The target is a STAS/SEC14 domain-containing protein from Hymenobacteraceae.

Target sequence: MSPSFLDAIALTHRPDLDVLILRWPQPVYSFTTREVYKQVLELAKATNARYWLFDIRSRGRLSKQDVAWLQDSFFPALHGELSHLTHVAYLLSPGHANDPETKASAEQMRTLPWYGKGADFEGFTSETEALHWLKKCQMIEVER

Starting minibinder: GPISPITAADIPLDPGIVAWLEENADIGDRQDFLDALDAKSDEFPLEDLERAARAIDIYFERRQ

Computed backbone of the complex, before any changes:
Amino acid sequence: MSPSFLDAIALTHRPDLDVLILRWPQPVYSFTTREVYKQVLELAKATNARYWLFDIRSRGRLSKQDVAWLQDSFFPALHGELSHLTHVAYLLSPGHANDPETKASAEQMRTLPWYGKGADFEGFTSETEALHWLKKCQMIEVER
Amino acid sequence: GPISPITAADIPLDPGIVAWLEENADIGDRQDFLDALDAKSDEFPLEDLERAARAIDIYFERRQ
Repeated sequence: MSPSFLDAIALTHRPDLDVLILRWPQPVYSFTTREVYKQVLELAKATNARYWLFDIRSRGRLSKQDVAWLQDSFFPALHGELSHLTHVAYLLSPGHANDPETKASAEQMRTLPWYGKGADFEGFTSETEALHWLKKCQMIEVER
Repeated sequence: GPISPITAADIPLDPGIVAWLEENADIGDRQDFLDALDAKSDEFPLEDLERAARAIDIYFERRQ
């Protein structure tokens, strides 16, 4: 009868900011990780959200299998599911952001065929800077 | 037969998961066991999978 780890995950769309916000406060098992990403996609489809803030400062590092699933399944499918480029701002702890393995992994993902077509991303340690970057993406894509 | 040590934890588990855990109780590596459970993830509700994974973690922790 214990609630799912999924219940600790906060996922909402802020229409005033035009940002989908995910707050991930603890490590979870891989099948929960996949369900979180499924719910993100369902919300993004329902709201047409193309500007995402992923607060993963307390998530921990994903397993190699989870990273592979994101690289080989989730992100490649995203273009066909949403019909637009999605911009993802990752909010990271300072230790995570400065870790050489994290930087190398991010560079590897930027070389994948789907990058820049279904999604692109950037890492931050400041929520203000992450939201500023998403706002810049919005301004570039809107003629005002 | 006798109740497996992995299903003797004080975690309420779905009977189908109990049967599966008992059939797979010979997996000796924690991550291999979790990976095998993950391969069954479409067959059970998420909450039941999480309880099973916790039972697996407790089982291996007690073997230390």

All structures and binding outcomes here are computed predictions, not measurements.

## Mutant 1

The binder receives Ile17Val in helix 1 and Arg54Gln in helix 3. Ile17 has no lasting target contact, and Arg54 grazes target Tyr29. As far as predicted binding goes, the pair is beneficial, and this mutant replaces the starting design as the incumbent.

Val17 stays off the interface, Gln54 rests against target Phe5, and binder Asp38 gains a hydrogen bond to target Gln65. The shorter, neutral glutamine may suit this aromatic patch, though neither swap is tested alone.

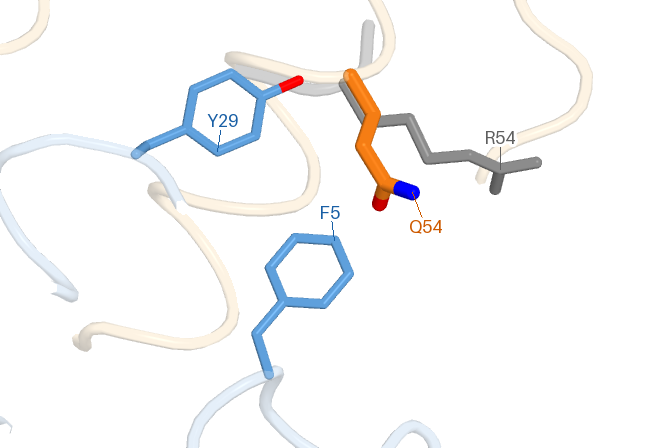
Arg54Gln beside target Phe5 and Tyr29, with the old side chain gray, the new one orange and target residues blue. The close-ups each come from a single predicted structure, whose polar contacts are dashed; a bond that most other predictions lack is treated as absent in the text.

## Mutant 2

Asp38Met, in helix 2, replaces an acid that pairs with target Arg34 and hydrogen-bonds to Gln65. Ala53Arg, in helix 3, replaces a methyl group lying against target Tyr29. This binder is predicted to engage far less tightly than the incumbent. No reliable pose emerges; a lost salt bridge or crowding at Tyr29 could be responsible.

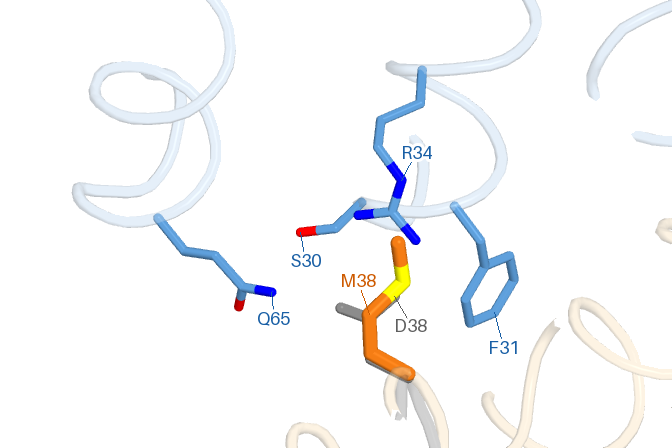
Asp38Met overlaid on the incumbent's pose, near target Phe31, Arg34 and Gln65.

## Mutant 3

Asp48Thr changes a helix 3 residue outside the interface, and Ala53Gly removes the methyl touching target Tyr29. Relative to the incumbent, they make a better predicted binder, and both carry forward.

Thr48 remains out of contact, while binder Gly53 and Gln54 form backbone hydrogen bonds with target Tyr29. Binder Asp38 trades its bond to target Gln65 for packing against Phe31. Glycine plausibly lets the tyrosine approach the helix, although Thr48 may contribute.

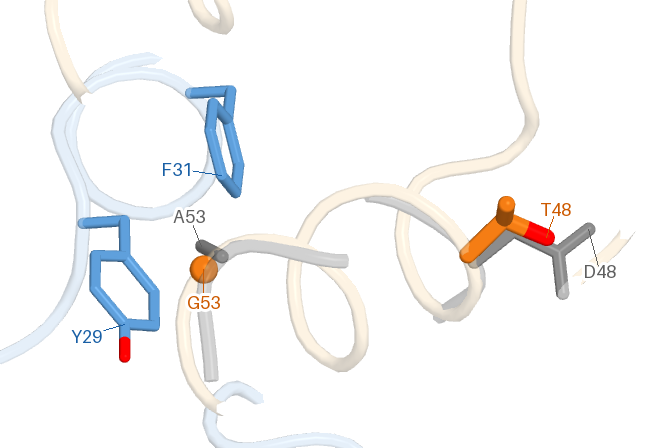
Ala53Gly and Asp48Thr, with target Tyr29 and Phe31.

## Mutant 4

Asp38Glu lengthens the acid contacting target Phe31 and Arg34, and Gln54Asn shortens the residue contacting target Phe5 and Tyr29. Predicted outcome: far looser than the incumbent. The binder's placement is uncertain. Both swaps keep their functional groups, suggesting that reach matters at one or both sites.

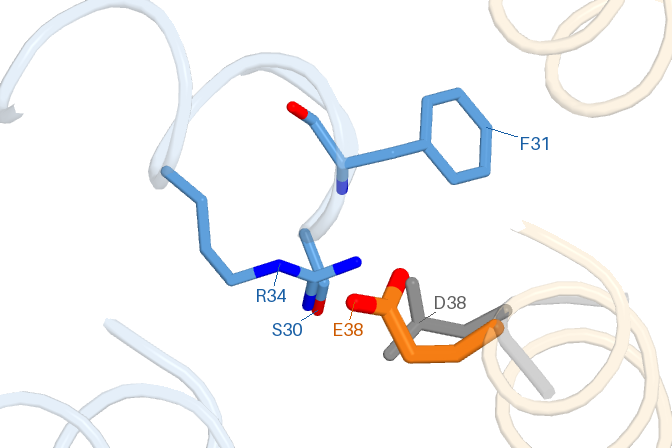
Asp38Glu overlaid on the incumbent's pose, near target Phe31 and Arg34.

## Mutant 5

Leu49Met and Glu50His are neighbors in helix 3. Leu49 leans on target Phe31. Glu50 hydrogen-bonds to target Ser4, Thr32 and the Phe5 backbone, and lies against Ser4, Phe5 and Phe31. For predicted binding, the pair is strongly detrimental.

Met49 still reaches Phe31, but His50 touches target Phe5 and Tyr29 without any of the old hydrogen bonds. Nearby contacts shift, with binder Gln54 losing Phe5. The broken polar network is the likeliest cause.

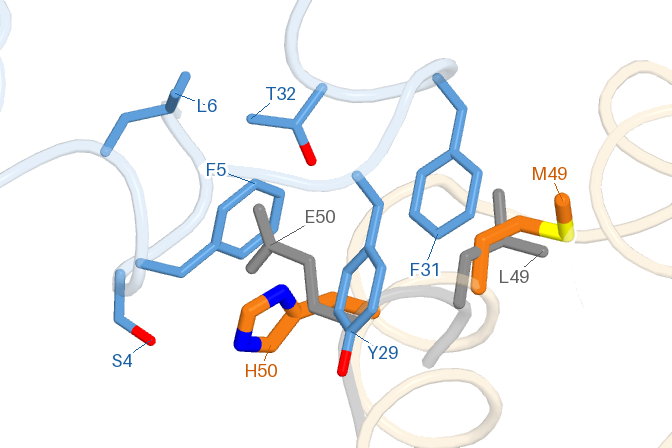
Glu50His and Leu49Met among target Ser4, Phe5, Tyr29, Phe31 and Thr32.

## Mutant 6

Leu37Tyr and Leu49Phe put rings in place of two leucines that meet target Phe31 from helices 2 and 3. The mutant is expected to hold the target much less tightly than the incumbent. It finds no dependable pose, perhaps because the rings crowd the space Phe31 needs.

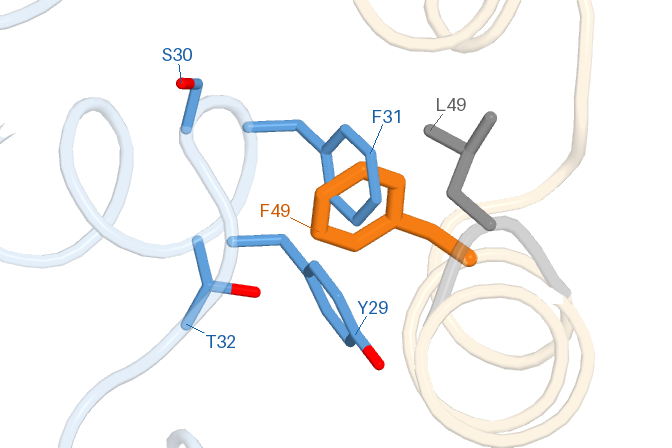
Leu49Phe overlaid on the incumbent's pose, near target Tyr29 and Phe31.

## Mutant 7

Asp35Pro and Glu47Gln replace acids that only brush target Gln65 and Ser2, respectively. Relative to the incumbent, they make a far poorer predicted binder. Pro35 has no lasting contact, Gln47 meets target Ser4, and binder Asp38 loses target Phe31. Proline, lacking a backbone NH, may distort helix 2.

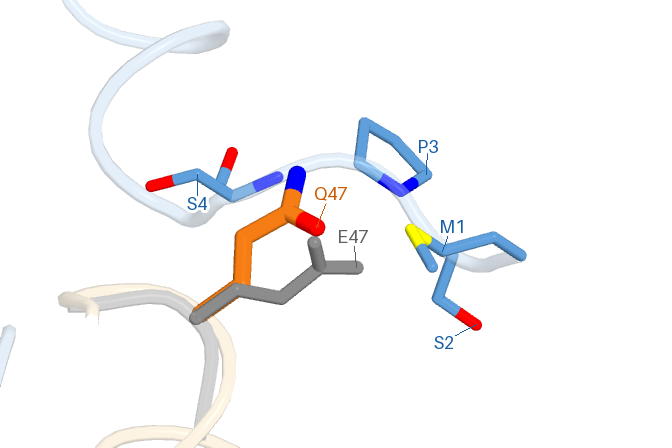
Glu47Gln beside target Met1, Ser2, Pro3 and Ser4.

## Mutant 8

Asp35Glu extends the acid near target Gln65, and Leu46Phe enlarges a helix 3 leucine nestled against target Phe31, Thr32 and Glu35. Computed outcome: much looser than the incumbent. The new contacts are unresolved, but the ring may not fit the leucine's niche.

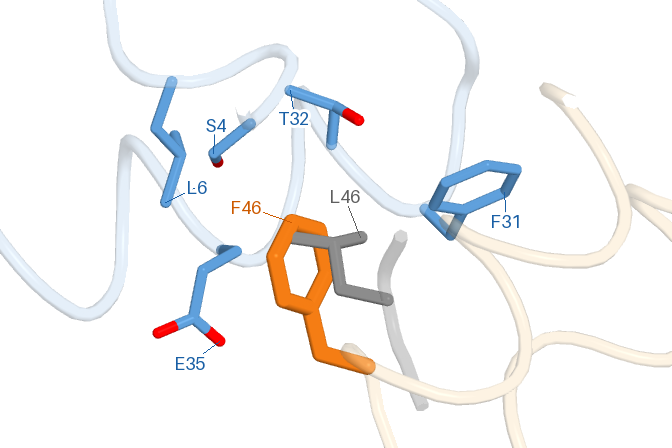
Leu46Phe with target Leu6, Phe31, Thr32 and Glu35.

## Mutant 9

Glu50Met replaces the hydrogen-bonding partner of target Ser4, Phe5 and Thr32, while Gln54Met replaces the amide against Phe5. As far as modelled binding goes, they are highly detrimental. No convincing complex forms, plausibly because methionine cannot reproduce the carboxylate's bonds.

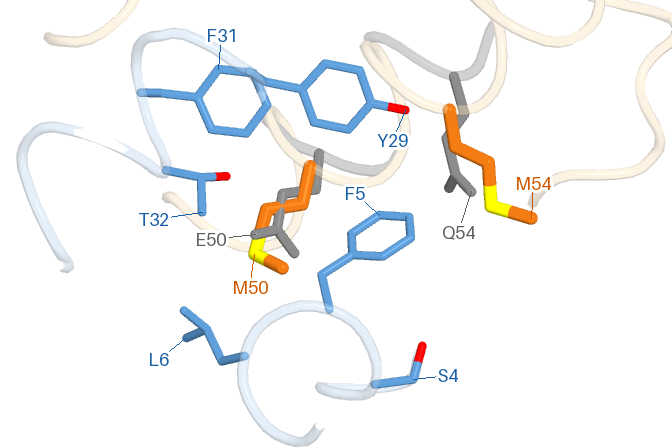
Glu50Met and Gln54Met with target Ser4, Phe5, Tyr29 and Thr32.

## Mutant 10

Asp35Phe adds a ring near target Gln65, and Glu50Asp shortens the acid bridging target Ser4 and Thr32. This binder is predicted to engage far more weakly than the incumbent. Its pose is unsettled. Aspartate keeps the charge but may fall short of those partners.

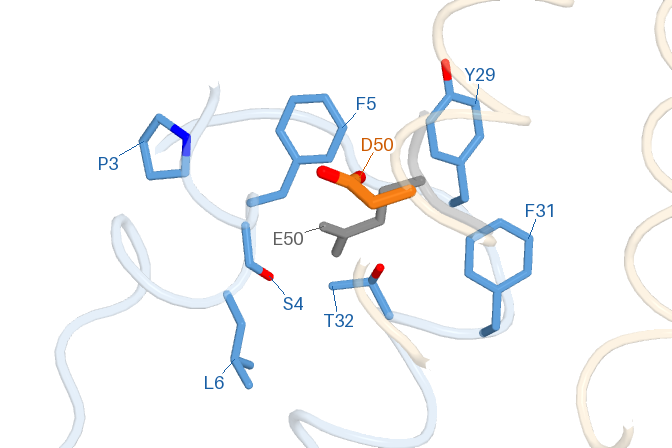
Glu50Asp overlaid on the incumbent's pose, near target Ser4, Phe5 and Thr32.

## Mutant 11

Helix 3 takes Glu47Asn, Leu49Phe, Glu50Met and Arg51Lys. Glu47 and Arg51 skim target Ser2, Leu49 meets target Phe31, and Glu50 holds its polar network. Against the incumbent, the result is a much poorer predicted binder. Without a trustworthy pose, lost hydrogen bonds and crowding at Phe31 are only candidate explanations.

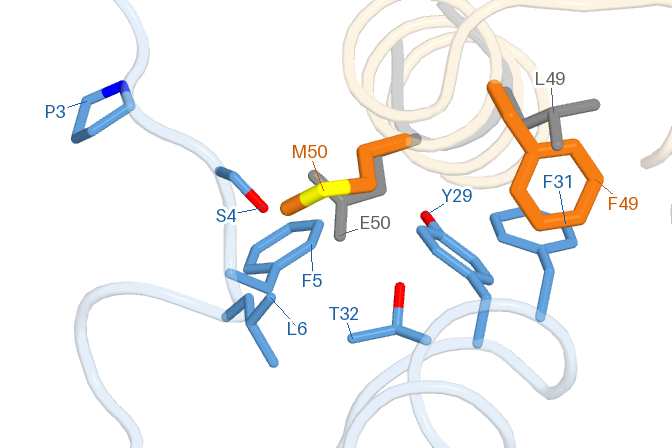
Glu50Met and Leu49Phe overlaid on the incumbent's pose, near target Ser4, Phe31 and Thr32.

## Mutant 12

Asp35Arg reverses a charge near target Gln65, and Glu50Val replaces the acid bonded to target Ser4, Phe5 and Thr32. Expected outcome: far looser than the incumbent. No clear binding arrangement appears. Valine's short, nonpolar side chain cannot make those bonds, which probably contributes.

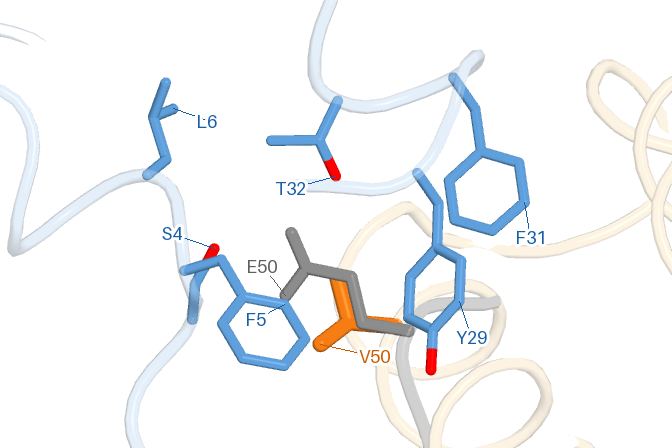
Glu50Val overlaid on the incumbent's pose, near target Ser4, Phe5 and Thr32.

## Mutant 13

Leu34Val and Leu37Ile alter helix 2 leucines touching target Tyr29 and Phe31, respectively. For computed binding, the pair is sharply detrimental. Contacts cannot be assigned reliably. Both replacements are hydrophobic but branch next to the backbone, which may suit the helix and the target's rings less well.

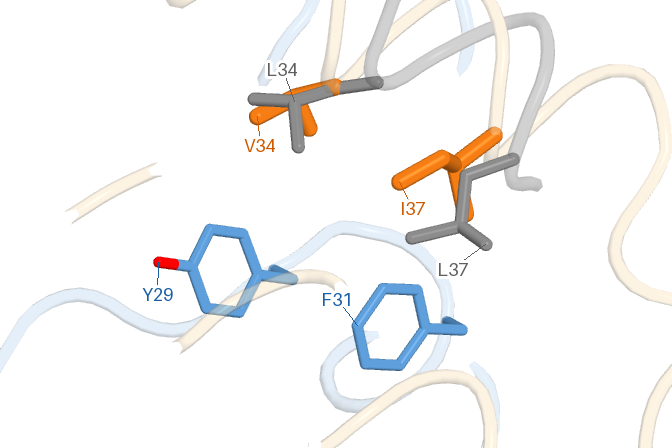
Leu34Val and Leu37Ile with target Tyr29 and Phe31.

## Mutant 14

Glu50Ser and Gln54Asn shorten two side chains against target Phe5, the first also bonded to target Ser4 and Thr32. The mutant is modelled as binding much less tightly than the incumbent. Its position is doubtful; polarity without length may be insufficient here.

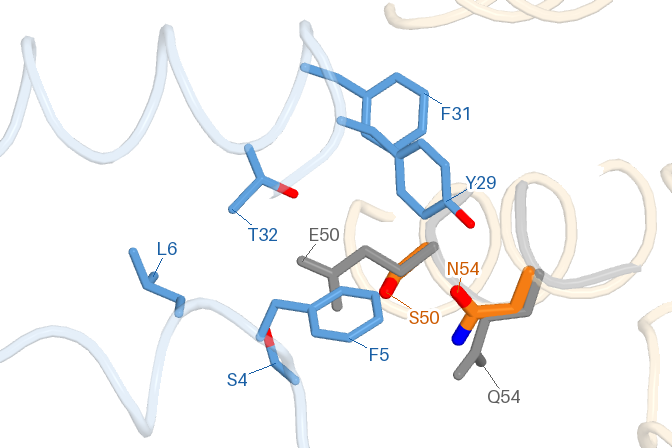
Glu50Ser and Gln54Asn overlaid on the incumbent's pose, near target Ser4, Phe5 and Thr32.

## Mutant 15

The swaps are Leu34Val, Glu47Asp, Leu49Phe and Gln54Arg. The outgoing leucines and glutamine cover target Tyr29, Phe31 and Phe5, while Glu47 grazes target Ser2. Compared with the incumbent, this is a far poorer predicted binder. No credible pose results, possibly because packing changes at three aromatic rings at once.

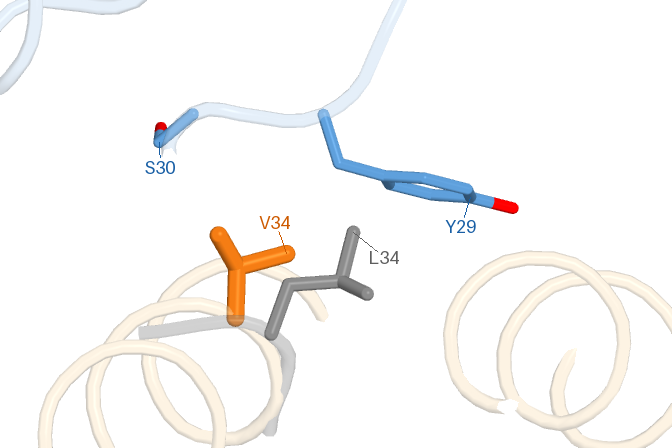
Leu34Val overlaid on the incumbent's pose, near target Tyr29 and Ser30.

## Mutant 16

Glu47Gln and Glu50Gln neutralize the acid near target Ser2 and the one bonded to target Ser4, Phe5 and Thr32. Predicted outcome: much looser than the incumbent.

Gln50 still touches Phe5 and bonds to Thr32, but loses the bonds to Ser4 and the Phe5 backbone. Gln47 has no stable contact, and binder Gln54 slips off Phe5. Glutamine preserves length, so the network may need a carboxylate's charge or its two acceptor oxygens.

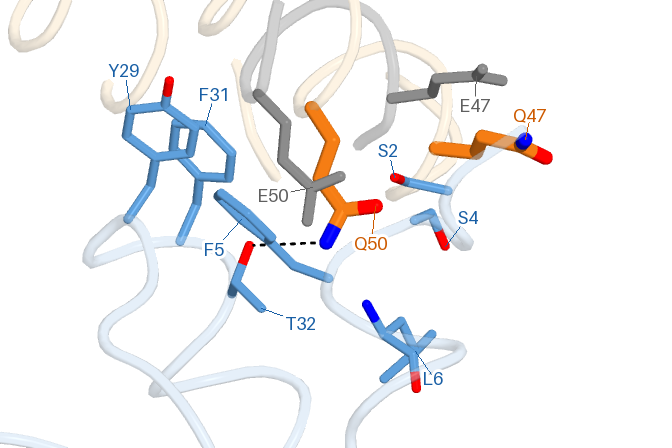
Glu50Gln and Glu47Gln with target Ser2, Ser4, Phe5 and Thr32.

## Mutant 17

Glu50Leu replaces the acid linking target Ser4 and Thr32, and Gln54Arg restores the starting residue where glutamine meets target Phe5 and Tyr29. As far as predicted binding goes, the pair is very detrimental. The complex is poorly defined, and leucine's lack of hydrogen-bonding groups is a likely factor.

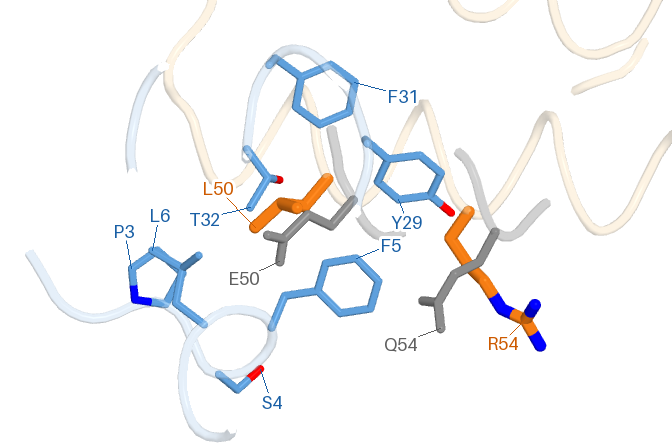
Glu50Leu and Gln54Arg with target Ser4, Phe5, Tyr29 and Thr32.

## Mutant 18

Asp14Lys sits in a loop, Val17Ile and Val18Ala in helix 1, and Glu61Ala in helix 3. None of the outgoing residues touches the target consistently. This binder is predicted to engage more tightly than the incumbent, and all four swaps carry forward, returning position 17 to isoleucine.

Lys14 only brushes target Met1, and the others remain off the interface. These contacts do not explain the gain.

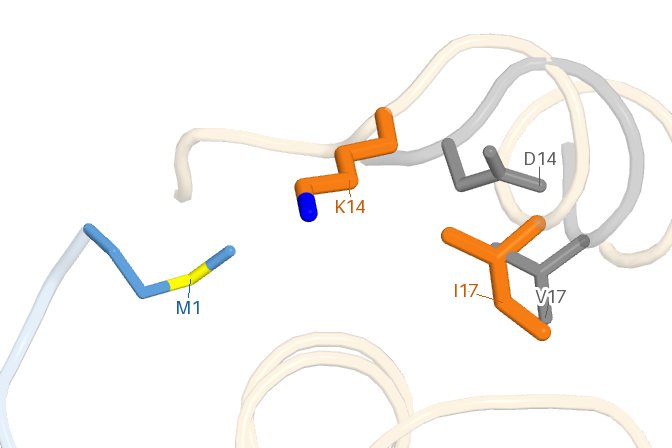
Asp14Lys and Val17Ile, with target Met1.

## Mutant 19

The swaps are Asp38Met, Leu46Thr, Glu47Tyr and Glu50Thr. Asp38 pairs with target Arg34, and Leu46 sits among target Leu6, Phe31, Thr32 and Glu35. Glu47 touches target Ser4, beside the Glu50 network. Relative to the incumbent, this is a far poorer predicted binder. It has no well-defined pose, plausibly because a salt bridge, packing and hydrogen bonds are disturbed together.

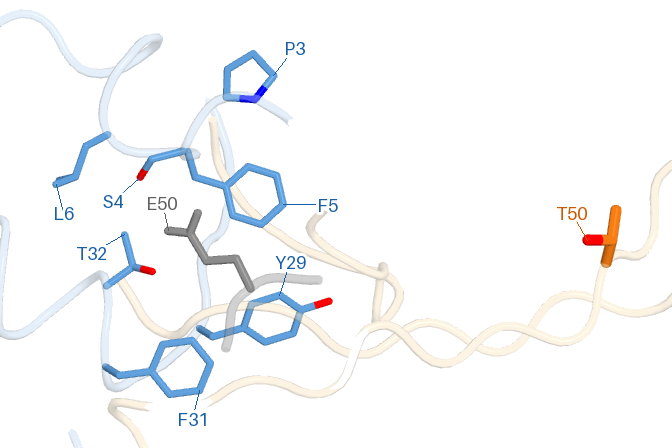
Glu50Thr overlaid on the incumbent's pose, near target Ser4, Phe5 and Thr32.

## Final design

Mutant 18 is the best overall, with predicted binding far better than the start. It carries Asp14Lys, Val18Ala, Asp48Thr, Ala53Gly, Arg54Gln and Glu61Ala.

Final sequence: GPISPITAADIPLKPGIAAWLEENADIGDRQDFLDALDAKSDEFPLETLERAGQAIDIYFARRQ

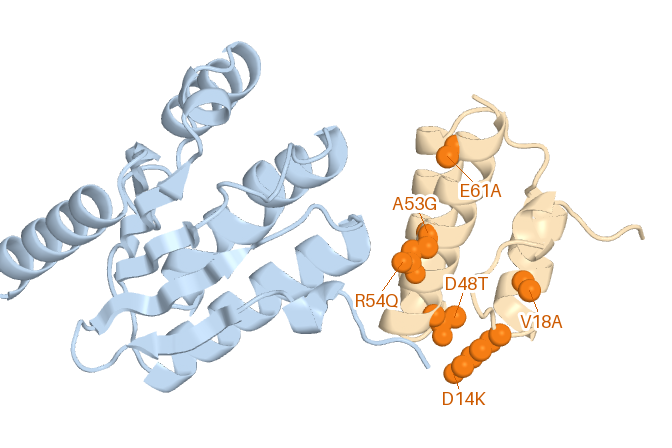
The final complex, with the target pale blue, the binder pale orange and side chains that differ from the start as orange spheres.

## What this target wants

The predictions favor glutamate at binder position 50, bonded to target Ser4, Thr32 and the Phe5 backbone. Every mutant replacing it fares far worse, although swaps always come in groups, so single-position preferences are inferences.

Around target Phe31, they favor binder leucines at 37, 46 and 49, plus Asp38, which also forms the salt bridge with target Arg34. Target Tyr29 suits binder Leu34, a hydrogen-bonding Asp57 and backbone bonds from Gly53 and Gln54, the latter also covering target Phe5. At the edges, binder Asp35 bonds to target Gln65, while binder Glu47 and Arg51 meet the target's N-terminal segment.

The predictions argue against shortening or neutralizing Glu50, replacing Asp38, and exchanging interface leucines for aromatic or beta-branched residues. They also disfavor bulk at position 53 and proline within helix 2.